Q: The target is PTS sugar transporter subunit IIB from Bacillaceae: MKILLCCAAGMSTSIIVKKMQASAESQGKQYMIKAVDQGKAEDDIKDCDVVLLGPQIRFSLPRFQELGKQYNVPVEVINQMHYGMCNGEAILQHAESMVSKA

The starting minibinder is: SSRAREIILDVHEKIMKRLPTLNLKEARELIERGREEIIRRLREEGIEVSPEVERLIELAMGEALDFFKFLLEERRAAGGGEAVEEELEELEN

Predicted structure:
């Protein structure tokens, strides 16, 4: 599974990616987890399975969901508490739930 | 530099973990001490505080303040008192 995190280049994003990778590894899962700023996300959305938006750019959700529909990629916003606390496990579970809904 | 980013991220994560237990005054003090701690650690390692490093520091501190505003809004929704309302008004100024 390829997970794209799109954030406003925040410092928390780096921590979250590391914790999501650690959670996946502890479960024996080999996911590709990539973080990009929103300016580059449009180039990468077609090559991923799910997109999670950082809460700072939640107002861009409709635009990214329209793009996601073109490539059958679900797009949702990361829970603000999970993002702030850098809860990689909860964010990974969120991403996994998005694939099962599709 | 990679090392400067590591120092900033380490301090940032520690701040974010403490914010849920603080009021606005304490949160502002913690953020300011975090900024000072980053600069101190960079100087101890001989790392220049370039304009790029300053921008990353400000980004990290701004994220902490934004998260604290979210926490205050959650406290208000959970029945926060007059003090929470006053803190939210102060942040908007």
């Amino acid at each position: 599974m390829k997970i794209l995190l799109c954030c406003a280049a925040g410092m928390s994003t780096s921590i979250i990616v590391k914790k999501m990778q650690a959670s996946a590894e502890s479960q024996g899962k080999q996911y590709m987890i990539k973080a990009v700023d929103q300016g580059k996300a449009e180039d990468d959305i077609k090559d991923c399975d799910v997109v999670l938006l950082g809460p700072q750019i939640r107002f861009s959700l409709p635009r990214f969901q329209e793009l996601g529909k073109q490539y059958n990629v679900p797009v949702e916003v990361i829970n603000q508490m999970h993002y702030g606390m850098c809860n990689g496990e909860a964010i990974l579970q969120h991403a996994e739930s998005m694939v099962s809904k599709a | 530099s990679s090392r400067a980013r590591e120092i900033i991220l380490d301090v940032h994560e520690k701040i974010m973990k403490r914010l849920p237990t603080l009021n606005l005054k304490e949160a502002r003090e913690l953020i300011e001490r975090g900024r000072e701690e980053i600069i101190r650690r960079l100087r101890e390692e001989g790392i220049e505080v370039s304009p790029e490093v300053e921008r990353l520091i400000e980004l990290a501190m701004g994220e902490a303040l934004d998260f604290f505003k979210f926490l205050l809004e959650e406290r208000r929704a959970a029945g926060g008192g007059e003090a929470v309302e006053e803190e939210l008004e102060e942040l908007e100024n």

A: All structures and binding effects here are predicted from modelled interfaces, not measured.

Q: Assume His12→Gln + Leu56→Pro + Glu63→Ile + Phe67→Leu enter the binder. His12 and Glu63 hydrogen-bond to target Ser12, Leu56 grazes target Met11, and Phe67 covers target Met81, Gly84 and Met85. Is binding predicted to drop?

A: Yes, it is predicted to drop, and the parent sequence stays. No reliable pose emerges, and no single replacement can be blamed.

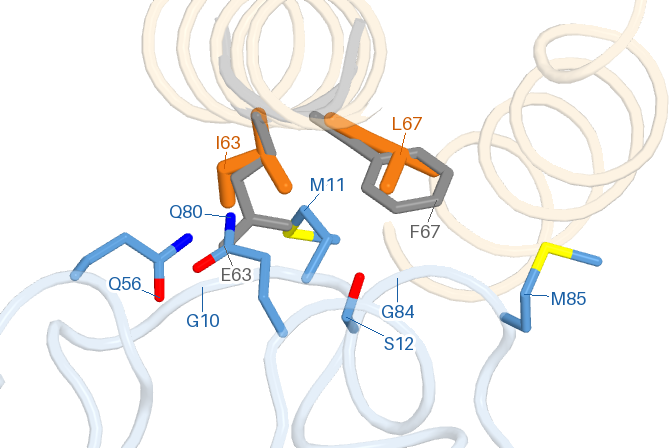
Glu63→Ile and Phe67→Leu overlaid on the parent pose near target Ser12 and Gly84, with old side chains gray, new ones orange and target residues blue. Throughout, dashed lines are the polar contacts of just the one model drawn; the text follows the consensus of the predictions, so the two can differ.

Q: Binder Leu71 rests against target Met81. How does Leu71→Met look for binding?

A: Very poor; predicted binding deteriorates sharply, leaving the pose uncertain. Both side chains are hydrophobic, and that contact doesn't explain so large a loss.

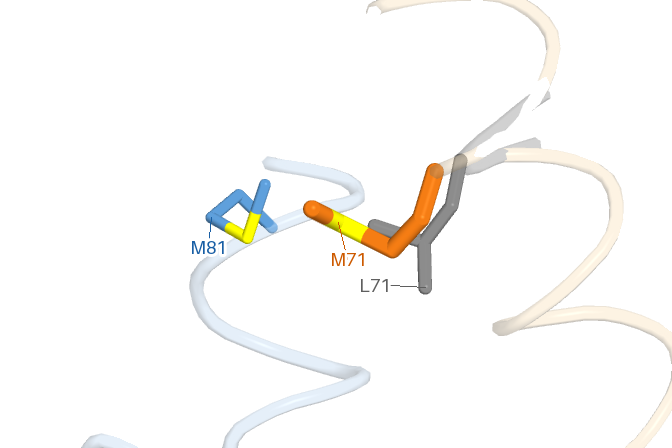
Leu71→Met beside target Met81.

Q: Binder Phe67 lies against target Met81, Gly84 and Met85. Determine whether binding rises after Phe67→Gln.

A: No, predicted binding falls steeply, with no dependable placement. A polar amide is probably a poor substitute for a ring covering this largely nonpolar patch.

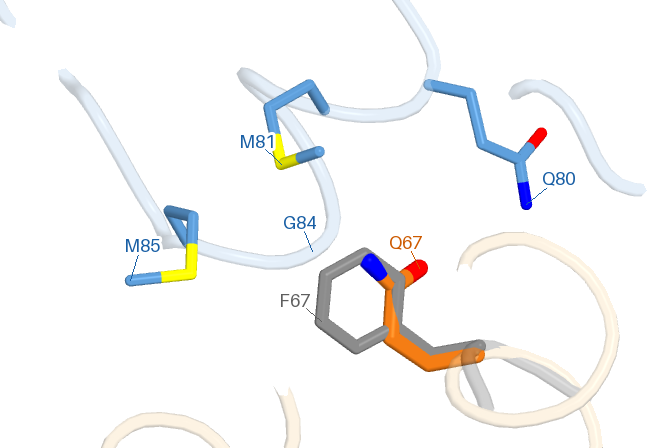
Phe67→Gln overlaid on the parent pose near target Met81, Gly84 and Met85.

Q: Binder Glu63 hydrogen-bonds to the target's Met11 and Ser12 backbone and Ser12 side chain. Before I order Glu63→Tyr, does it hurt binding?

A: Yes, predicted binding suffers badly, and no clear pose remains. A carboxylate suits the backbone NH groups exposed where a helix begins, and a bulky phenol likely cannot fit the same way.

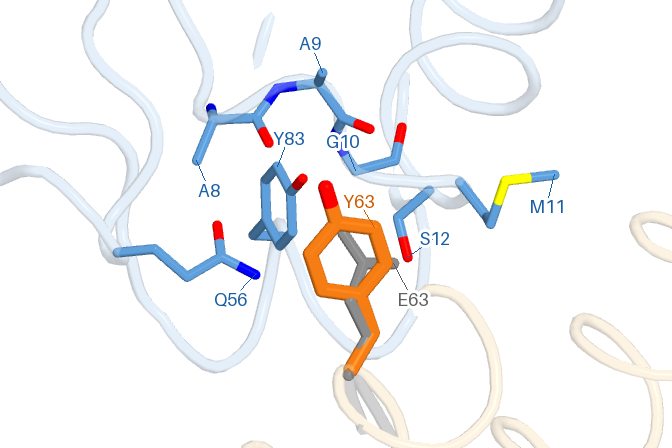
Glu63→Tyr overlaid on the parent pose near target Gly10, Met11 and Ser12.

Q: That glutamate also touches target Gly10. Is Glu63→Arg worth synthesizing for tighter binding?

A: No, it is predicted to bind far worse, without a settled pose. Arginine presumably brings hydrogen-bond donors and positive charge where an acceptor is needed.

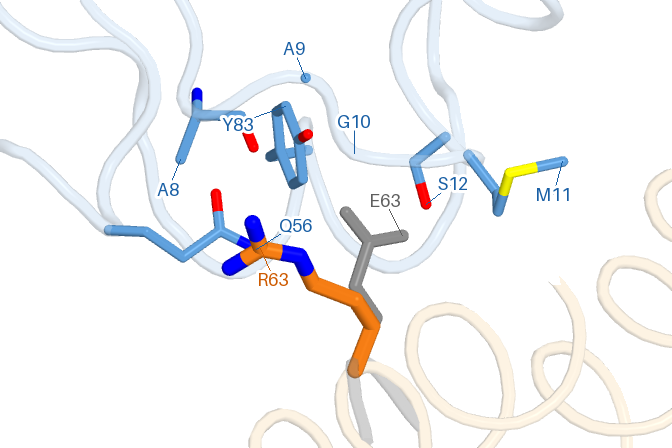
Glu63→Arg overlaid on the parent pose near target Gly10, Met11 and Ser12.

Q: Binder His12, in helix 1, touches target Met11 and hydrogen-bonds to target Ser12. Does His12→Leu enhance binding?

A: Yes, it greatly enhances predicted binding, and this variant becomes the parent sequence. Leucine gives up the hydrogen bond and nestles against target Met11, Ser12 and Ile15, suggesting that nonpolar packing matters more here. The pose shifts: binder Glu13 reaches target Cys86, binder Met16 moves from target Gly84 to Tyr83, and binder Pro20 leaves target Met85.

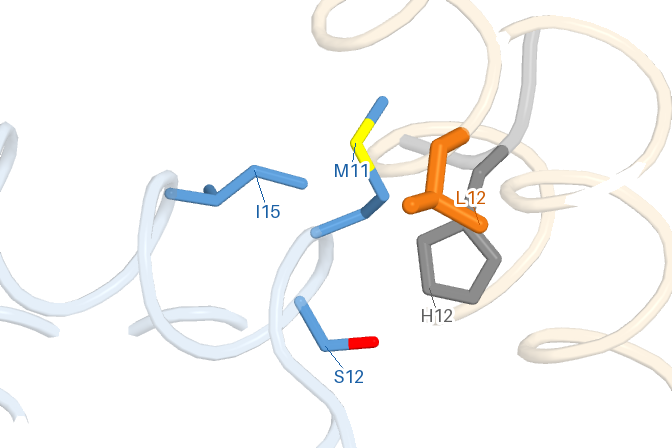
His12→Leu beside target Met11, Ser12 and Ile15.

Q: Assume Glu13→Asp + Glu63→Gly + Phe67→Gln + Phe70→Tyr are introduced. Binder Glu13 forms a salt bridge with target Lys19, Glu63 holds the target backbone, and both phenylalanines meet target Gln56. Is binding predicted to drop?

A: Yes, it is predicted to drop sharply, with no trustworthy pose. Losing Glu63's hydrogen bonds and Phe67's ring plausibly contributes, though the effects aren't separated.

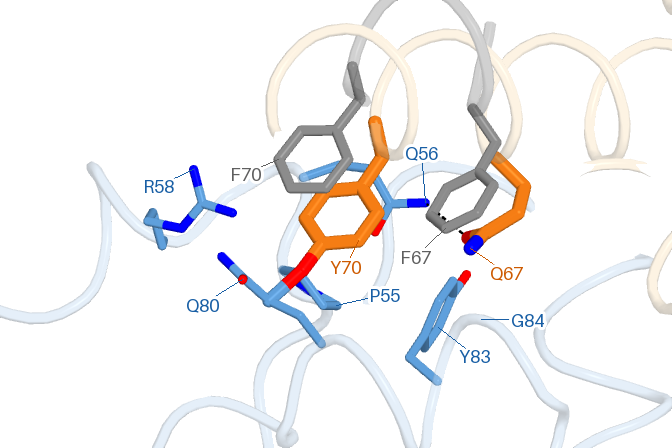
Phe70→Tyr and Phe67→Gln near target Pro55, Gln56, Gln80 and Tyr83.

Q: Binder Arg43, in helix 2, has no lasting target contact. How does Arg43→Lys look?

A: Unremarkable, with predicted binding about unchanged, so it isn't kept. Lysine preserves the charge and likewise stays off the interface.

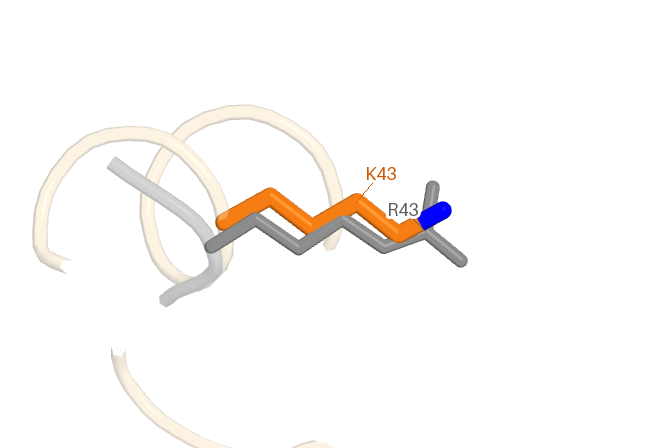
Arg43→Lys, with no target residue close enough to draw.

Q: Determine whether binding rises after Glu6→Ser + Leu12→Lys + Lys17→Gln + Glu63→Gly. Binder Glu6 has no stable partner, Leu12 meets target Met11 and Ile15, Lys17 touches target Met85, and Glu63 bonds to the target backbone.

A: No, predicted binding falls a long way, and the pose is unresolved. Likely causes are a charge in the nonpolar patch and the missing backbone hydrogen bonds.

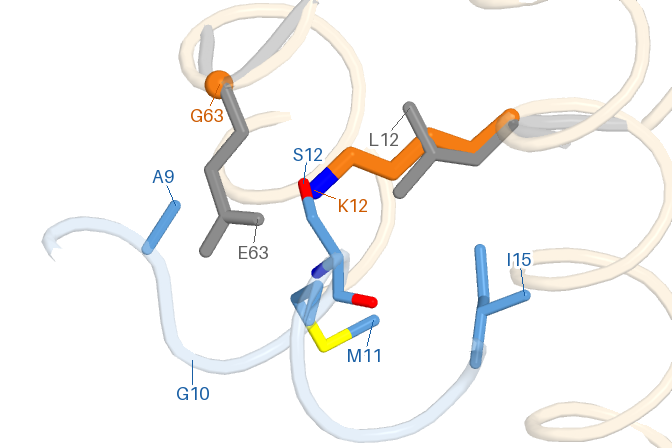
Glu63→Gly and Leu12→Lys overlaid on the parent pose near target Met11, Ser12 and Ile15.

Q: Binder Ile8 touches target Met11, Leu56 brushes it, Glu63 bonds to its backbone, and Glu74 skims target Gln80. Before I order Ile8→Tyr + Leu56→Ile + Glu63→Pro + Glu74→Asp, does it hurt binding?

A: Yes, predicted binding suffers severely, with no convincing pose. Proline removes Glu63's hydrogen bonds and may distort helix 3, but the other replacements could contribute.

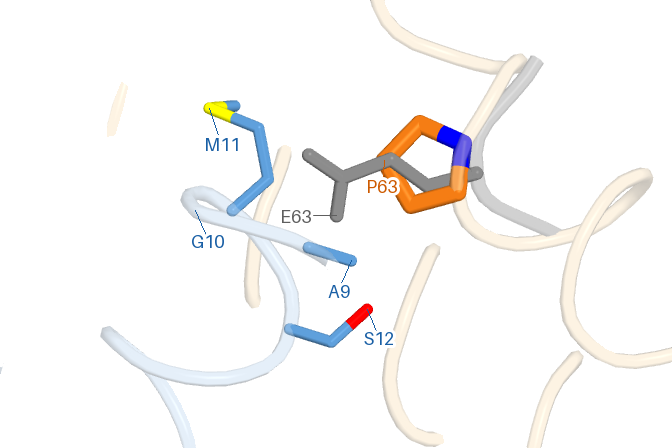
Glu63→Pro overlaid on the parent pose near target Gly10, Met11 and Ser12.

Q: Binder Ile38, in helix 2, makes no consistent target contact. Is Ile38→Val worth synthesizing for tighter binding?

A: Probably not; predicted binding looks unchanged, and the parent sequence stands. Valine also misses the target, and losing one carbon seems tolerated.

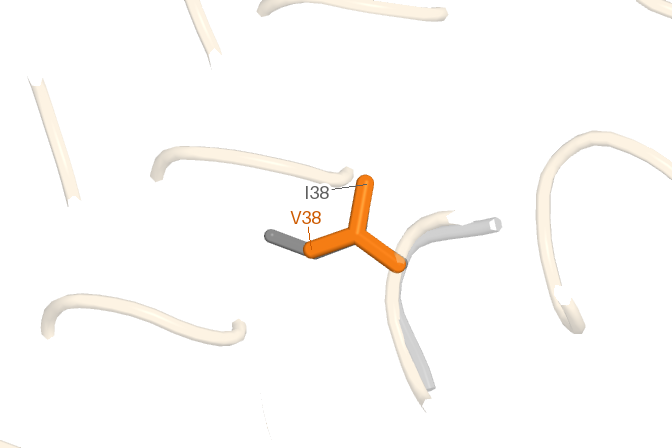
Ile38→Val, with no target residue within drawing range.

Q: Binder Pro20, in helix 1, now has no regular target contact. Does Pro20→Leu enhance binding?

A: Yes, it enhances predicted binding and joins Leu12 in the parent sequence. Leu20 reaches target Met81, Gly84 and Met85, while binder Lys17 gains a backbone-to-backbone hydrogen bond with target Gly84. The longer hydrophobic side chain probably covers methionine surface that proline leaves exposed.

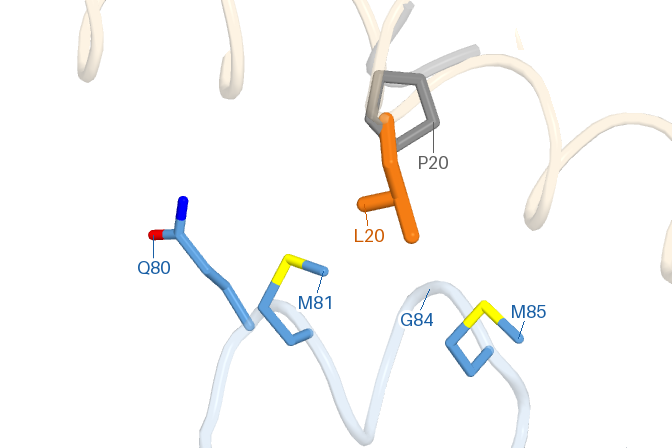
Pro20→Leu beside target Met81, Gly84 and Met85.

Q: Binder Ala77, in helix 3, doesn't engage the target. Assume Ala77→Lys is introduced. Is binding predicted to drop?

A: No, it is predicted to stay level, probably because lysine finds no lasting partner either. Alanine stays.

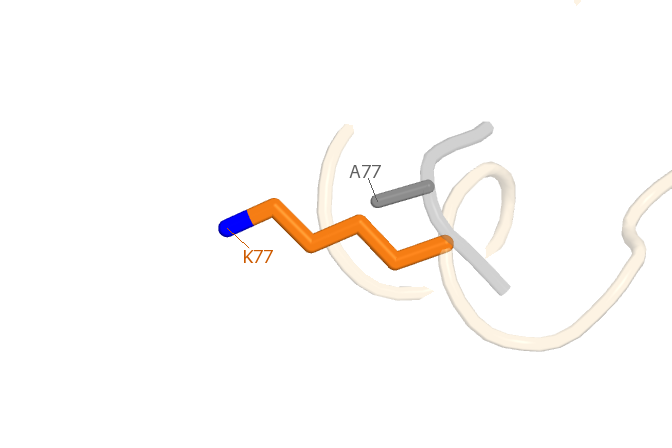
Ala77→Lys, with no target residue near enough to show.

Q: Binder Leu12 touches target Met11 and Ile15, Leu59 also meets that methionine, and Ser50 and Leu65 lie off the interface. How does Leu12→Tyr + Ser50→Thr + Leu59→Lys + Leu65→Phe look?

A: Promising: predicted binding improves, and all four enter the parent sequence. Tyr12 keeps the packing and hydrogen-bonds to target Ser12, while binder Glu63 loses its bonds to that serine and binder Lys17 its bond to target Gly84. Lys59 still touches target Met11; Thr50 and Phe65 remain unengaged. Tyrosine's combination of ring and hydroxyl may explain the gain, but no variant isolates it.

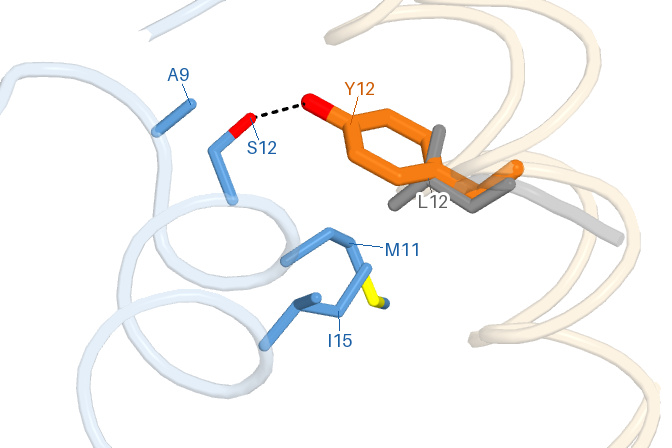
Leu12→Tyr beside target Met11, Ser12 and Ile15.

Q: Binder Glu63 now touches target Ala9 and Met11 and hydrogen-bonds to the target's Gly10 and Met11 backbone. Determine whether binding rises after Glu63→Gln.

A: No, predicted binding stays flat, and glutamate is retained. Glutamine makes the same contacts, suggesting that, in this parent sequence, an acceptor of suitable reach matters more than negative charge.

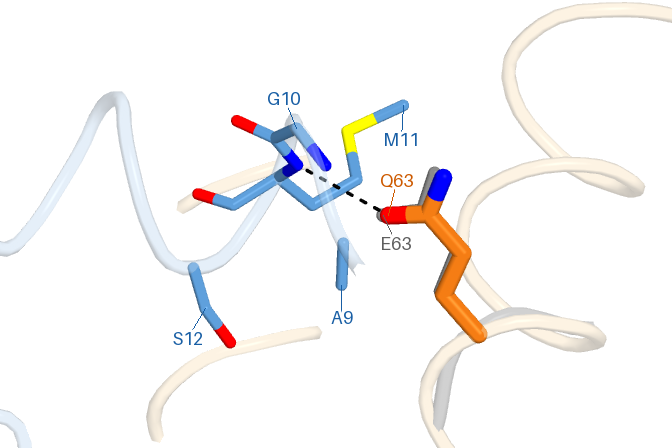
Glu63→Gln beside target Ala9, Gly10 and Met11.

Q: Binder Leu56, in helix 3, leans on target Met11. Before I order Leu56→Pro, does it hurt binding?

A: No, it is predicted to be essentially neutral, and leucine stays. Proline only grazes the methionine, so this contact seems dispensable. Proline often disrupts helices, and the contacts don't explain its tolerance here.

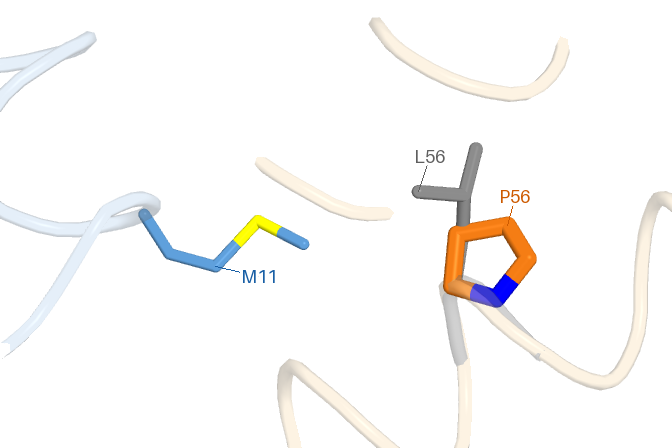
Leu56→Pro beside target Met11.

Q: Binder Tyr12 and Lys59 touch target Met11, Met16 covers target Tyr83 and Gly84, and Lys69 lacks a steady partner. Is Tyr12→Lys + Met16→Lys + Lys59→Glu + Lys69→Met worth synthesizing for tighter binding?

A: No, it is expected to bind far worse, and cannot be placed reliably. Burying charges at binder positions 12 and 16 is a plausible cause, though neither is tested alone.

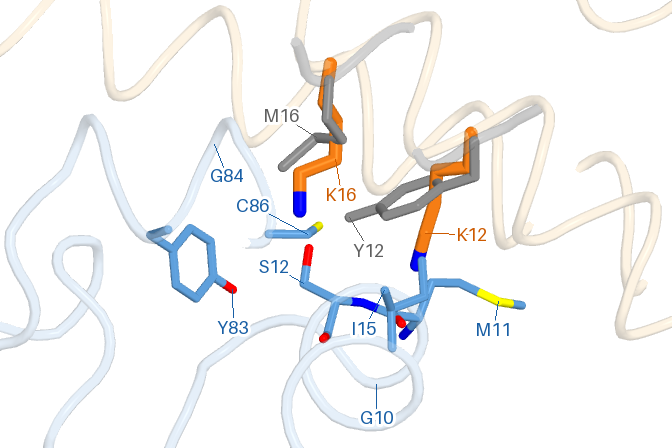
Tyr12→Lys and Met16→Lys overlaid on the parent pose near target Met11, Ile15, Tyr83 and Gly84.

Q: Binder Leu20 sits against target Met81, Gly84 and Met85. Does Leu20→Asp enhance binding?

A: No, it greatly reduces predicted binding, so leucine remains. Aspartate touches only target Met85. Elsewhere, contacts with target Cys86 and Tyr83 are lost, and a new hydrogen bond from binder Lys59 to target Ala9's backbone doesn't compensate. A short, charged side chain probably suits these methionines poorly.

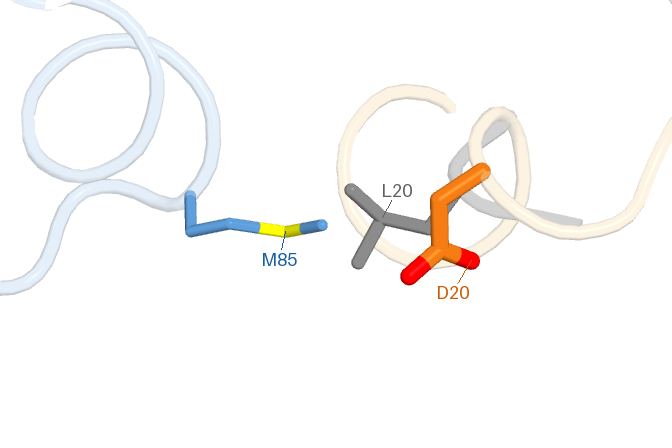
Leu20→Asp beside target Met85, with the old binder overlaid on the new pose.

Q: Which design comes out best overall?

A: The one carrying His12→Tyr + Pro20→Leu + Ser50→Thr + Leu59→Lys + Leu65→Phe. Its interface is confidently modelled, and it is predicted to bind far better than the start.

Its sequence is: SSRAREIILDVYEKIMKRLLTLNLKEARELIERGREEIIRRLREEGIEVTPEVERLIEKAMGEAFDFFKFLLEERRAAGGGEAVEEELEELEN

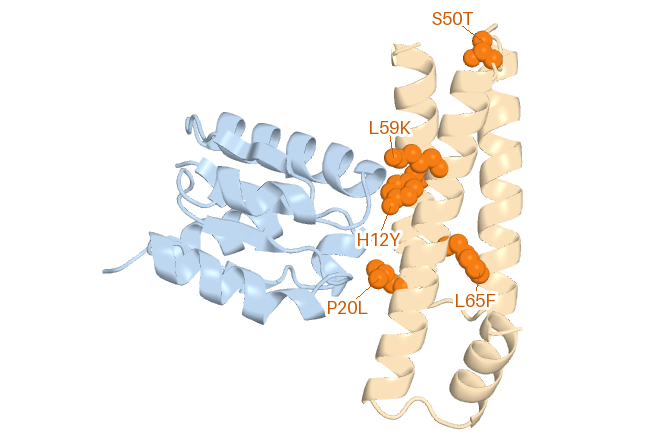
The final complex, with the target pale blue, the binder pale orange and side chains that differ from the start as orange spheres.

Q: What does this target want from a binder?

A: The predictions favor hydrophobic packing from helices 1 and 3 around a polar anchor. That anchor is binder position 63, where glutamate or glutamine accepts hydrogen bonds from the target's Gly10 and Met11 backbone.

Binder position 12 favors leucine or tyrosine against target Met11 and Ile15, and position 20 favors leucine against target Met81 and Met85. Binder Phe67, finally resting on target Gln56, Tyr83 and Gly84, appears worth keeping, as does Leu71, for less clear reasons. Binder Met16 and Phe70 add packing, and Glu13 pairs with target Lys19, though none is tested alone.

The predictions argue against charges at binder positions 12, 16 and 20, most directly at 20, against glutamine at 67, and against side chains at 63 that cannot keep the backbone hydrogen bonds. Single replacements away from the interface offer little.